Engineer: The target is Coenzyme PQQ synthesis D from Thermodesulfobacteriota: MSWFSKRPPQPTIPRSEALNMVPVRNSGVQATSTPDGLVRLAYPLAIKPWFGRLAEKVNLWDQRPMIKRLELDEMGSFVWDRIDGQRSVRRIAGEFAAHYGLQPREAELSVTAFIKTIGQRGLIGLR

The starting design is an 87-residue minibinder: NFIRQNDYGGADKEMKARLNRLIDLFDKKMEEADTEFKRKLYKSLRKNFQRLVDALDEGADEYDLNKLFDEMRDELERIVEEYKAEQ

Modelled complex:
């Protein structure tokens, strides 16, 4: 099988259905906090398997792992802290709305968009 | 978008450095190529690695880069299949 197999990234679910799903942090993501309470995430930058195999054969690619380091803002940190494998996206959005004084629809749009972003980047899964 | 800093540890800078070293190699291999197939292959590699570097300069995330990797694979596979068909 080619290194370039077209396996999809994390499963994609329509936004309207995602509200009932439960996000779970991927185990390869390490989380810490800044002194100001913001979440920092560290995770290996995944190299496509086909590229890794090619680079190894030609011995031209530096094989040292590259670690991506991401800092969330206050709202992102709030959401991340509630990704516990038990809260649905809807419940997280409700807590977000209550905390920031937002209309439920605004909170659902913002939280769902963020969940999609970090899901596409492989930081969480949805069950 | 809830992200304050997308790459505070400099992983994208290191990725660019690794890509640029290979671009330099592809340039040399393209100059040394003695067949049309080799020239076409290294030209494609050089072009696609430059696309990755440009995307990093524009703030591409992992999802964006993966799409570019998929496009590069498809192009490389096409070049190889055309060569096989000519044999």
């Amino acid at each position: 099988m080619s290194w370039f197999s077209k396996r999809p990234p994390q499963p994609t679910i329509p936004r309207s259905e995602a509200l009932n799903m439960v996000p779970v942090r991927n185990s390869g993501v390490q989380a810490t906090s800044t002194p100001d309470g913001l979440v920092r995430l560290a995770y290996p930058l995944a190299i496509k398997p086909w590229f890794g195999r090619l680079a190894e054969k030609v011995n031209l690619w530096d094989q040292r792992p590259m670690i991506k380091r991401l800092e969330l803002d206050e709202m992102g940190s709030f959401v991340w802290d509630r990704i516990d494998g038990q809260r649905s996206v809807r419940r997280i959005a409700g807590e977000f709305a209550a905390h920031y004084g937002l209309q439920p629809r605004e909170a659902e749009l913002s939280v769902t968009a963020f969940i999609k972003t970090i899901g596409q980047r492989g930081l969480i899964g949805l069950r | 978008n809830f992200i304050r800093q997308n790459d505070y540890g400099g992983a994208d800078k290191e990725m660019k450095a690794r890509l640029n070293r290979l671009i330099d190699l592809f340039d040399k291999k393209m100059e040394e190529a003695d067949t049309e197939f080799k020239r076409k292959l290294y030209k494609s590699l050089r072009k696609n690695f430059q696309r990755l570097v440009d995307a990093l300069d524009e703030g591409a995330d992992e999802y964006d880069l993966n799409k570019l990797f998929d496009e590069m694979r498809d192009e490389l596979e096409r070049i190889v299949e055309e060569y096989k068909a000519e044999q």

Where do they meet?

Analyst: Every structure and outcome here is computed, with nothing measured experimentally. The binder's N-terminal loop runs along the target strand bearing Arg69 and Glu71. Its helices meet a hydrophobic patch around target Trp50, Phe51 and Trp61, and several of its acidic residues face target Lys48, Lys68 and Arg121.

Engineer: In which direction do binder Ile3 to Met and Tyr8 to Met push binding?

Analyst: Downward, by prediction. Met3 leaves target Leu70 for Arg121, while Met8 keeps the tyrosine's contacts with target Arg40, Arg69, Leu70 and Glu71. Flexible methionines may fit less snugly, but either substitution could be responsible.

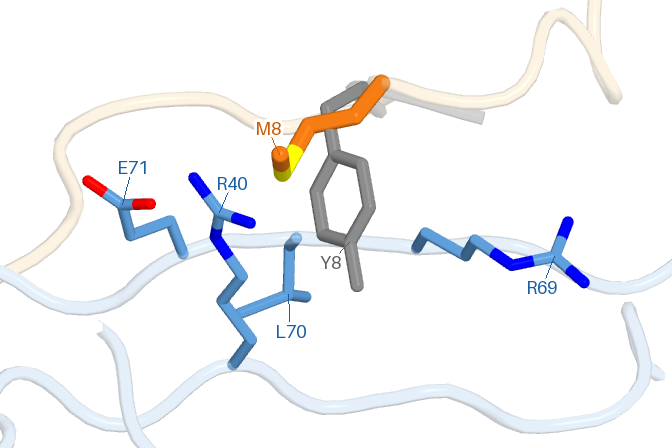
Tyr8 to Met, with the old side chain gray, the new one orange, and target Arg40, Arg69, Leu70 and Glu71 blue. In every panel, a dashed line is a polar contact in that particular model; the description keeps to bonds found in a majority of the models.

Engineer: What's the verdict on Ala11 to Ser with Glu62 to Asp?

Analyst: Unfavorable: weaker predicted binding. Ser11 only grazes target Lys68, where alanine packed. Asp62 keeps the hydrogen bond to target Tyr43 but loses the salt bridge to Arg121, perhaps through shorter reach. The two effects can't be separated.

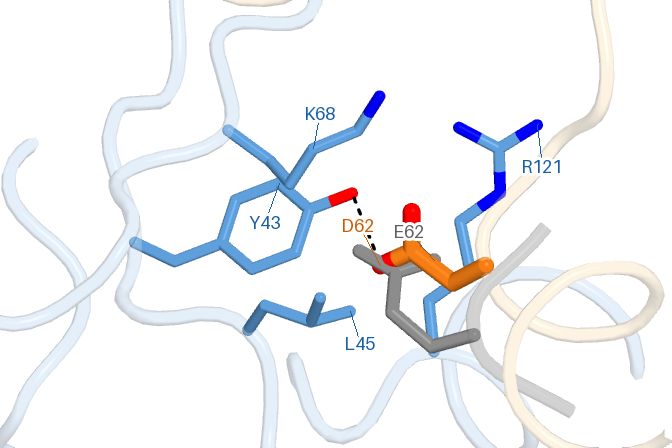
Glu62 to Asp, with target Tyr43, Leu45, Lys68 and Arg121.

Engineer: Should Asn6 to Lys with Glu77 to Arg be avoided?

Analyst: Yes, modelled binding drops. Asn6 packs against target Leu70 and hydrogen-bonds to Arg121; lysine keeps neither contact firmly, possibly because Arg121 and Lys68 repel it. Binder position 77 hardly engages the target either way, though its contribution isn't isolated.

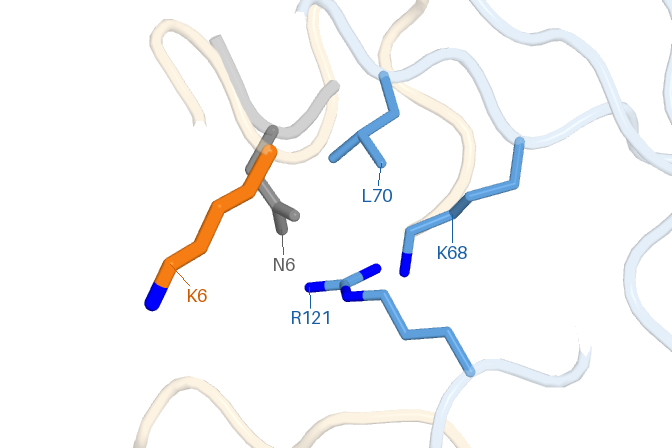
Asn6 to Lys, with target Lys68, Leu70 and Arg121.

Engineer: Is the Asp61 to Glu mutant a worse binder than the current lead?

Analyst: Yes, it is predicted to bind worse. Asp61 rests against target Arg121, and the longer glutamate adds salt bridges to it and Lys68. However, neighboring binder Glu62 loses its hydrogen bond and packing with target Tyr43, which may outweigh the gain.

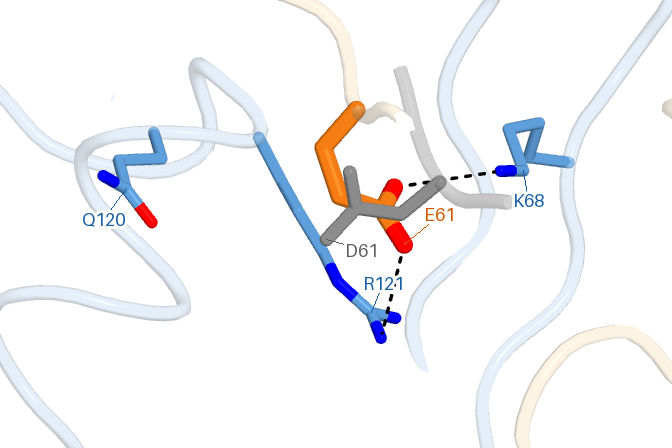
Asp61 to Glu, with target Lys68, Gln120 and Arg121.

Engineer: What happens if we go with Phe2 to Ile and Ile3 to Tyr?

Analyst: Predicted binding gets much weaker. In the current lead, Phe2 nestles among target Met75, Gly76, Phe96, Ser110 and Phe114, and Ile3 touches Leu70. The mutant can't be placed reliably, so its contacts are unknown. Losing an aromatic anchor is one plausible cause.

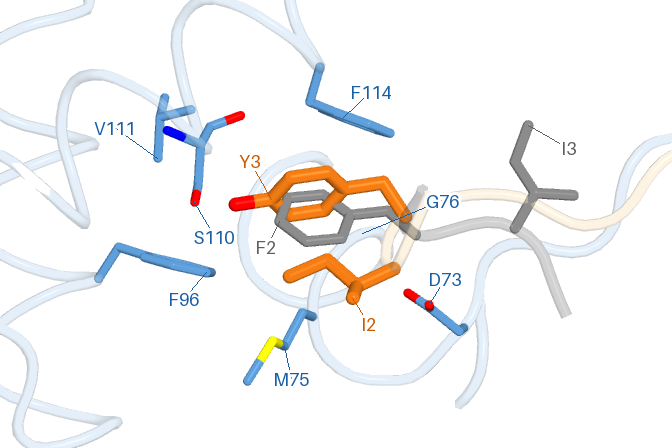
Phe2 to Ile and Ile3 to Tyr, with target residues including Met75, Phe96 and Phe114.

Engineer: Which way do Arg21 to Thr and Phe69 to Tyr move binding?

Analyst: Nowhere much, in the prediction. Arg21 only skims target Asp62, whereas Thr21 packs against Leu60. Tyr69 retains target Lys48 and Phe51 but gives up Trp50. Gains and losses may cancel, and the current lead stays.

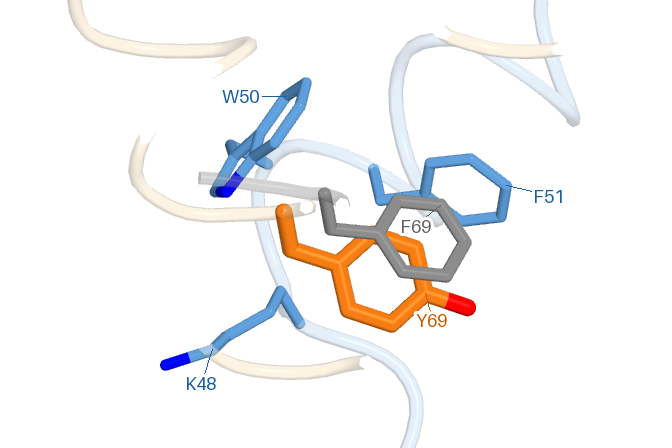
Phe69 to Tyr, with target Lys48, Trp50 and Phe51.

Engineer: What's the binding verdict on Arg18 to Glu?

Analyst: Unfavorable, with weaker binding expected. Arg18 lies against target Trp61 and Met66, forms a salt bridge with Asp62, and hydrogen-bonds to the backbone of Asp62 and Arg64. Glutamate keeps only Met66. It can't donate those hydrogen bonds, and Asp62 probably repels it.

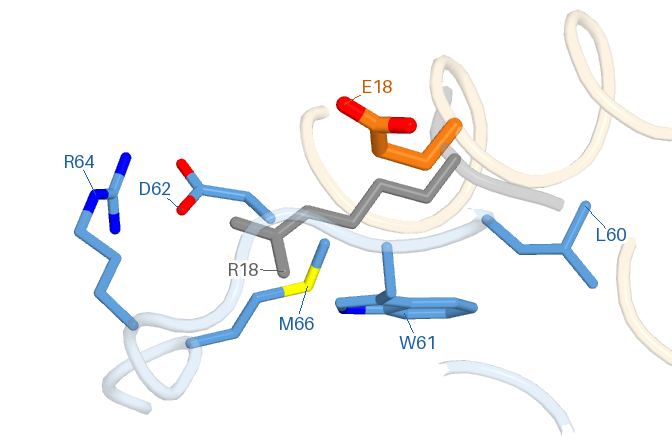
Arg18 to Glu, with target Leu60, Trp61, Asp62, Arg64 and Met66.

Engineer: Should we avoid Arg73 to Glu?

Analyst: Yes, computed binding falls. Arg73 packs against target Phe4 and Lys6 and hydrogen-bonds to Ser5's backbone. Glutamate might seem a better partner for Lys6, yet it merely brushes target Ser2 and Trp50. Arginine's reach and hydrogen bonding may matter more than charge matching.

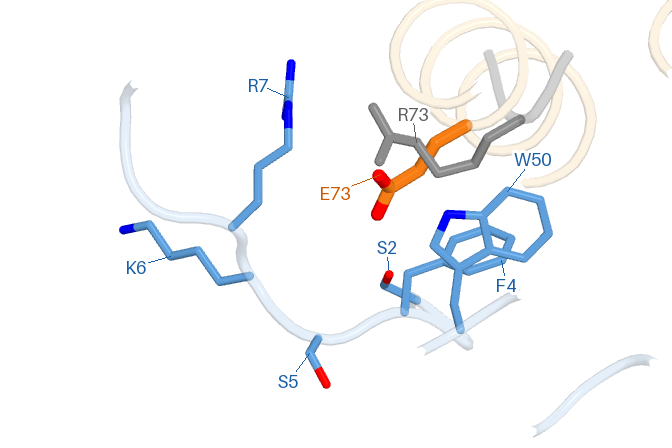
Arg73 to Glu, with target residues including Phe4, Ser5, Lys6 and Trp50.

Engineer: Does Met15 to Leu make a worse binder than the current lead?

Analyst: No, it is predicted to bind better. Leucine keeps target Trp61 and Met66 and trades Ile47 for Leu45. Binder Phe26 also gains contact with target Val58, and binder Met72 with target Phe51. A branched, less flexible side chain may seat the helix better on this hydrophobic surface. This mutant becomes the current lead.

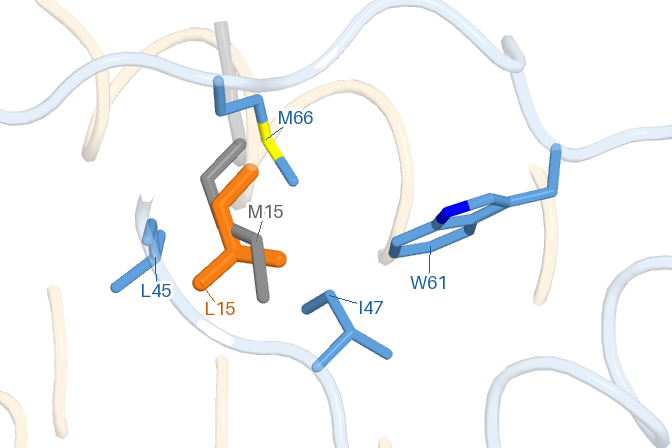
Met15 to Leu, with target Leu45, Ile47, Trp61 and Met66.

Engineer: What happens to binding with Glu14 to Arg?

Analyst: It weakens in the model. Glu14 packs against target Met66, despite sitting near the like-charged Asp62. Arginine finds no salt bridge there, loses Met66 and just skirts Ile67. The lost packing may explain the drop.

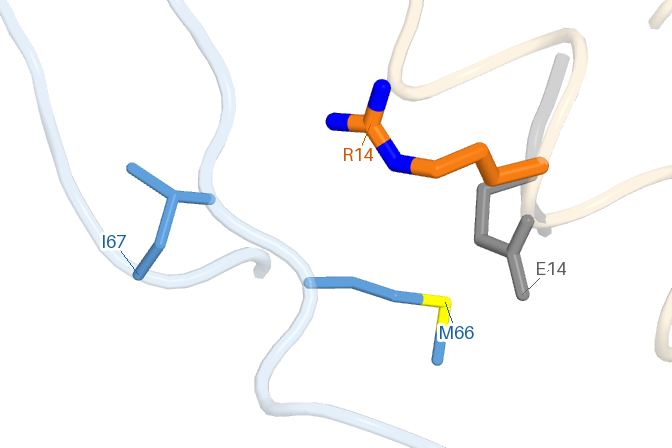
Glu14 to Arg, with target Met66 and Ile67.

Engineer: In which direction does Phe2 to Leu push binding?

Analyst: Downward, the prediction says. Leucine preserves the backbone hydrogen bond to target Asp73 and still touches Met75, Gly76 and Phe114, but misses Phe96 and Ser110. The pocket seems to need the larger aromatic ring, consistent with the earlier Ile2 mutant.

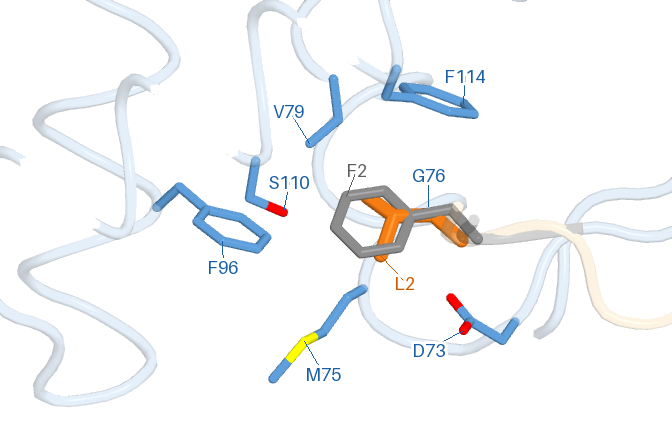
Phe2 to Leu, with target residues including Met75, Phe96, Ser110 and Phe114.

Engineer: What's the verdict on Gln5 to Ser with Tyr63 to Glu?

Analyst: Strongly unfavorable: much weaker predicted binding. Ser5 keeps the backbone pairing with target Glu71 but loses glutamine's additional hydrogen bond to it. Glu63 scarcely reaches target Gln120, where tyrosine packed. Both substitutions shrink a contacting side chain, and either or both could matter.

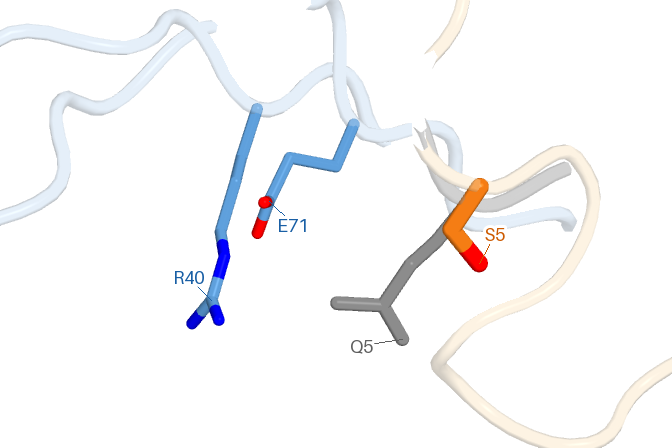
Gln5 to Ser, with target Arg40 and Glu71.

Engineer: Should Asp7 to Trp with Leu22 to Gln be avoided?

Analyst: Yes, expected binding drops sharply. Trp7 touches target Lys68 as aspartate did, but binder Asp12 loses its salt bridge to that lysine. Gln22 keeps leucine's contact with target Trp61 and adds packing and a hydrogen bond to Leu60's backbone. Removing an acid near Lys68 or putting an amide on a hydrophobic patch could each be costly.

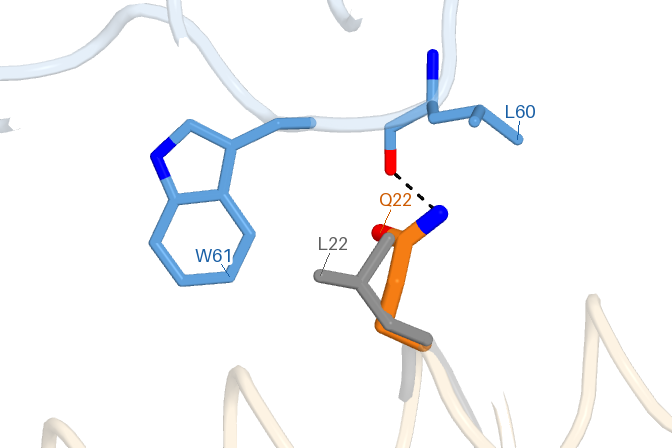
Leu22 to Gln, with the old binder laid onto the new pose beside target Leu60 and Trp61.

Engineer: Is Tyr8 to Lys worse than the current lead?

Analyst: Yes, its modelled binding is worse. Lysine makes no lasting contact, giving up the packing from target Arg40 to Glu71 and the backbone hydrogen bond to Arg69. The uncharged Met8 kept these, so repulsion from the target arginines may contribute.

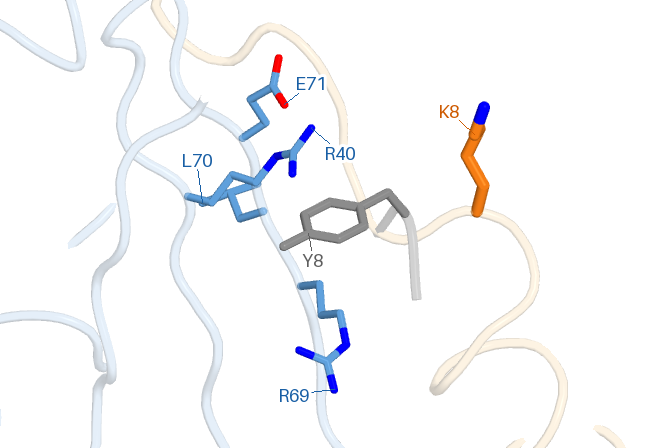
Tyr8 to Lys, with target Arg40, Arg69, Leu70 and Glu71.

Engineer: What happens if we take Asn1 to Tyr and Glu14 to Phe?

Analyst: Predicted binding gets far weaker. Asn1 only grazes target Phe114, and Glu14 rests on Met66. With both aromatics in place, no dependable arrangement of the complex emerges, so contacts can't explain the loss.

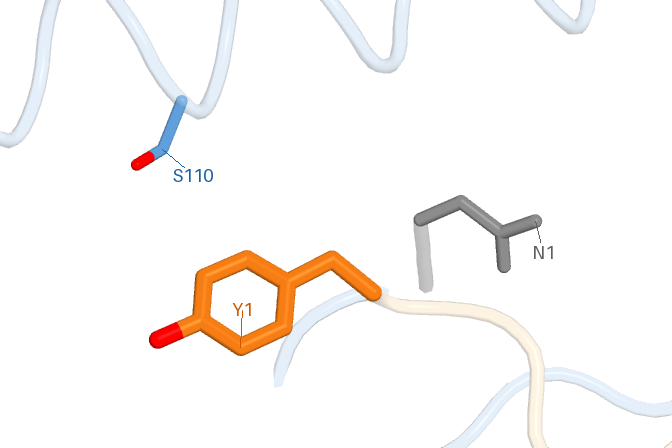
Asn1 to Tyr, with target Ser110.

Engineer: Which way do Leu25 to Tyr and Phe49 to Leu push binding?

Analyst: Upward, by prediction. Tyr25 keeps target Val58 and Leu60, Leu49 keeps target Phe51, and binder Leu19 and Leu22 now reach Phe51 too. Redistributing bulk may let the helices close around that ring, though neither substitution can be credited alone. Both are carried forward.

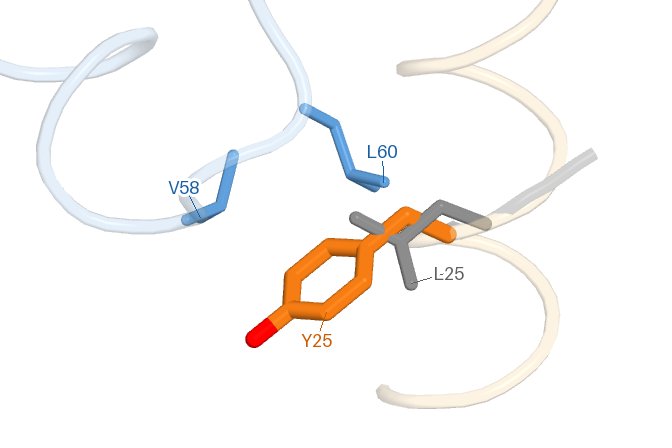
Leu25 to Tyr, with target Val58 and Leu60.

Engineer: Which design is best overall?

Analyst: The one combining Met15 to Leu, Leu25 to Tyr and Phe49 to Leu. It has a confidently modelled interface and is predicted to bind far better than the start: NFIRQNDYGGADKELKARLNRLIDYFDKKMEEADTEFKRKLYKSLRKNLQRLVDALDEGADEYDLNKLFDEMRDELERIVEEYKAEQ

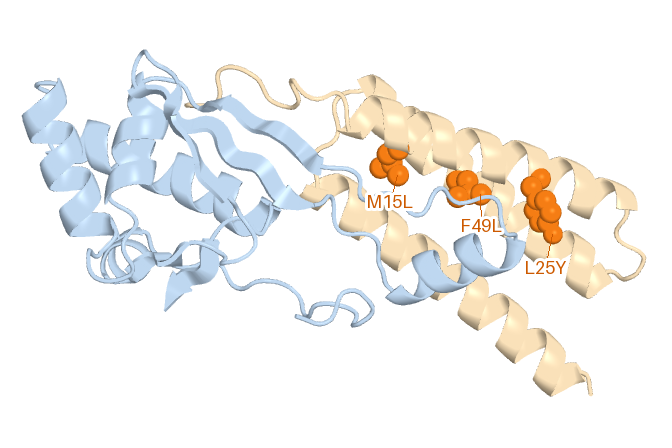
The final complex, with the target pale blue, the binder pale orange, and side chains that differ from the start as orange spheres.

Engineer: So what does this target want from a binder?

Analyst: The predictions favor an N-terminal loop paired with the target strand, with aromatic Phe2 in the pocket by target Phe96 and Phe114, and Tyr8 against Arg40 and Arg69. They favor hydrophobic packing from binder Leu15, Leu19, Leu22, Tyr25 and Leu49 across target Phe51, Val58, Leu60 and Trp61. Among polar residues, they favor binder Arg18 facing target Asp62, and binder Asp61 and Glu62 at their present lengths beside target Arg121 and Tyr43.

They disfavor shrinking binder Phe2, putting lysine at 8, or reversing the charge at 14, 18 or 73. An added salt bridge is not enough on its own; the predicted gains come from refining hydrophobic fit while the loop's anchors stay in place.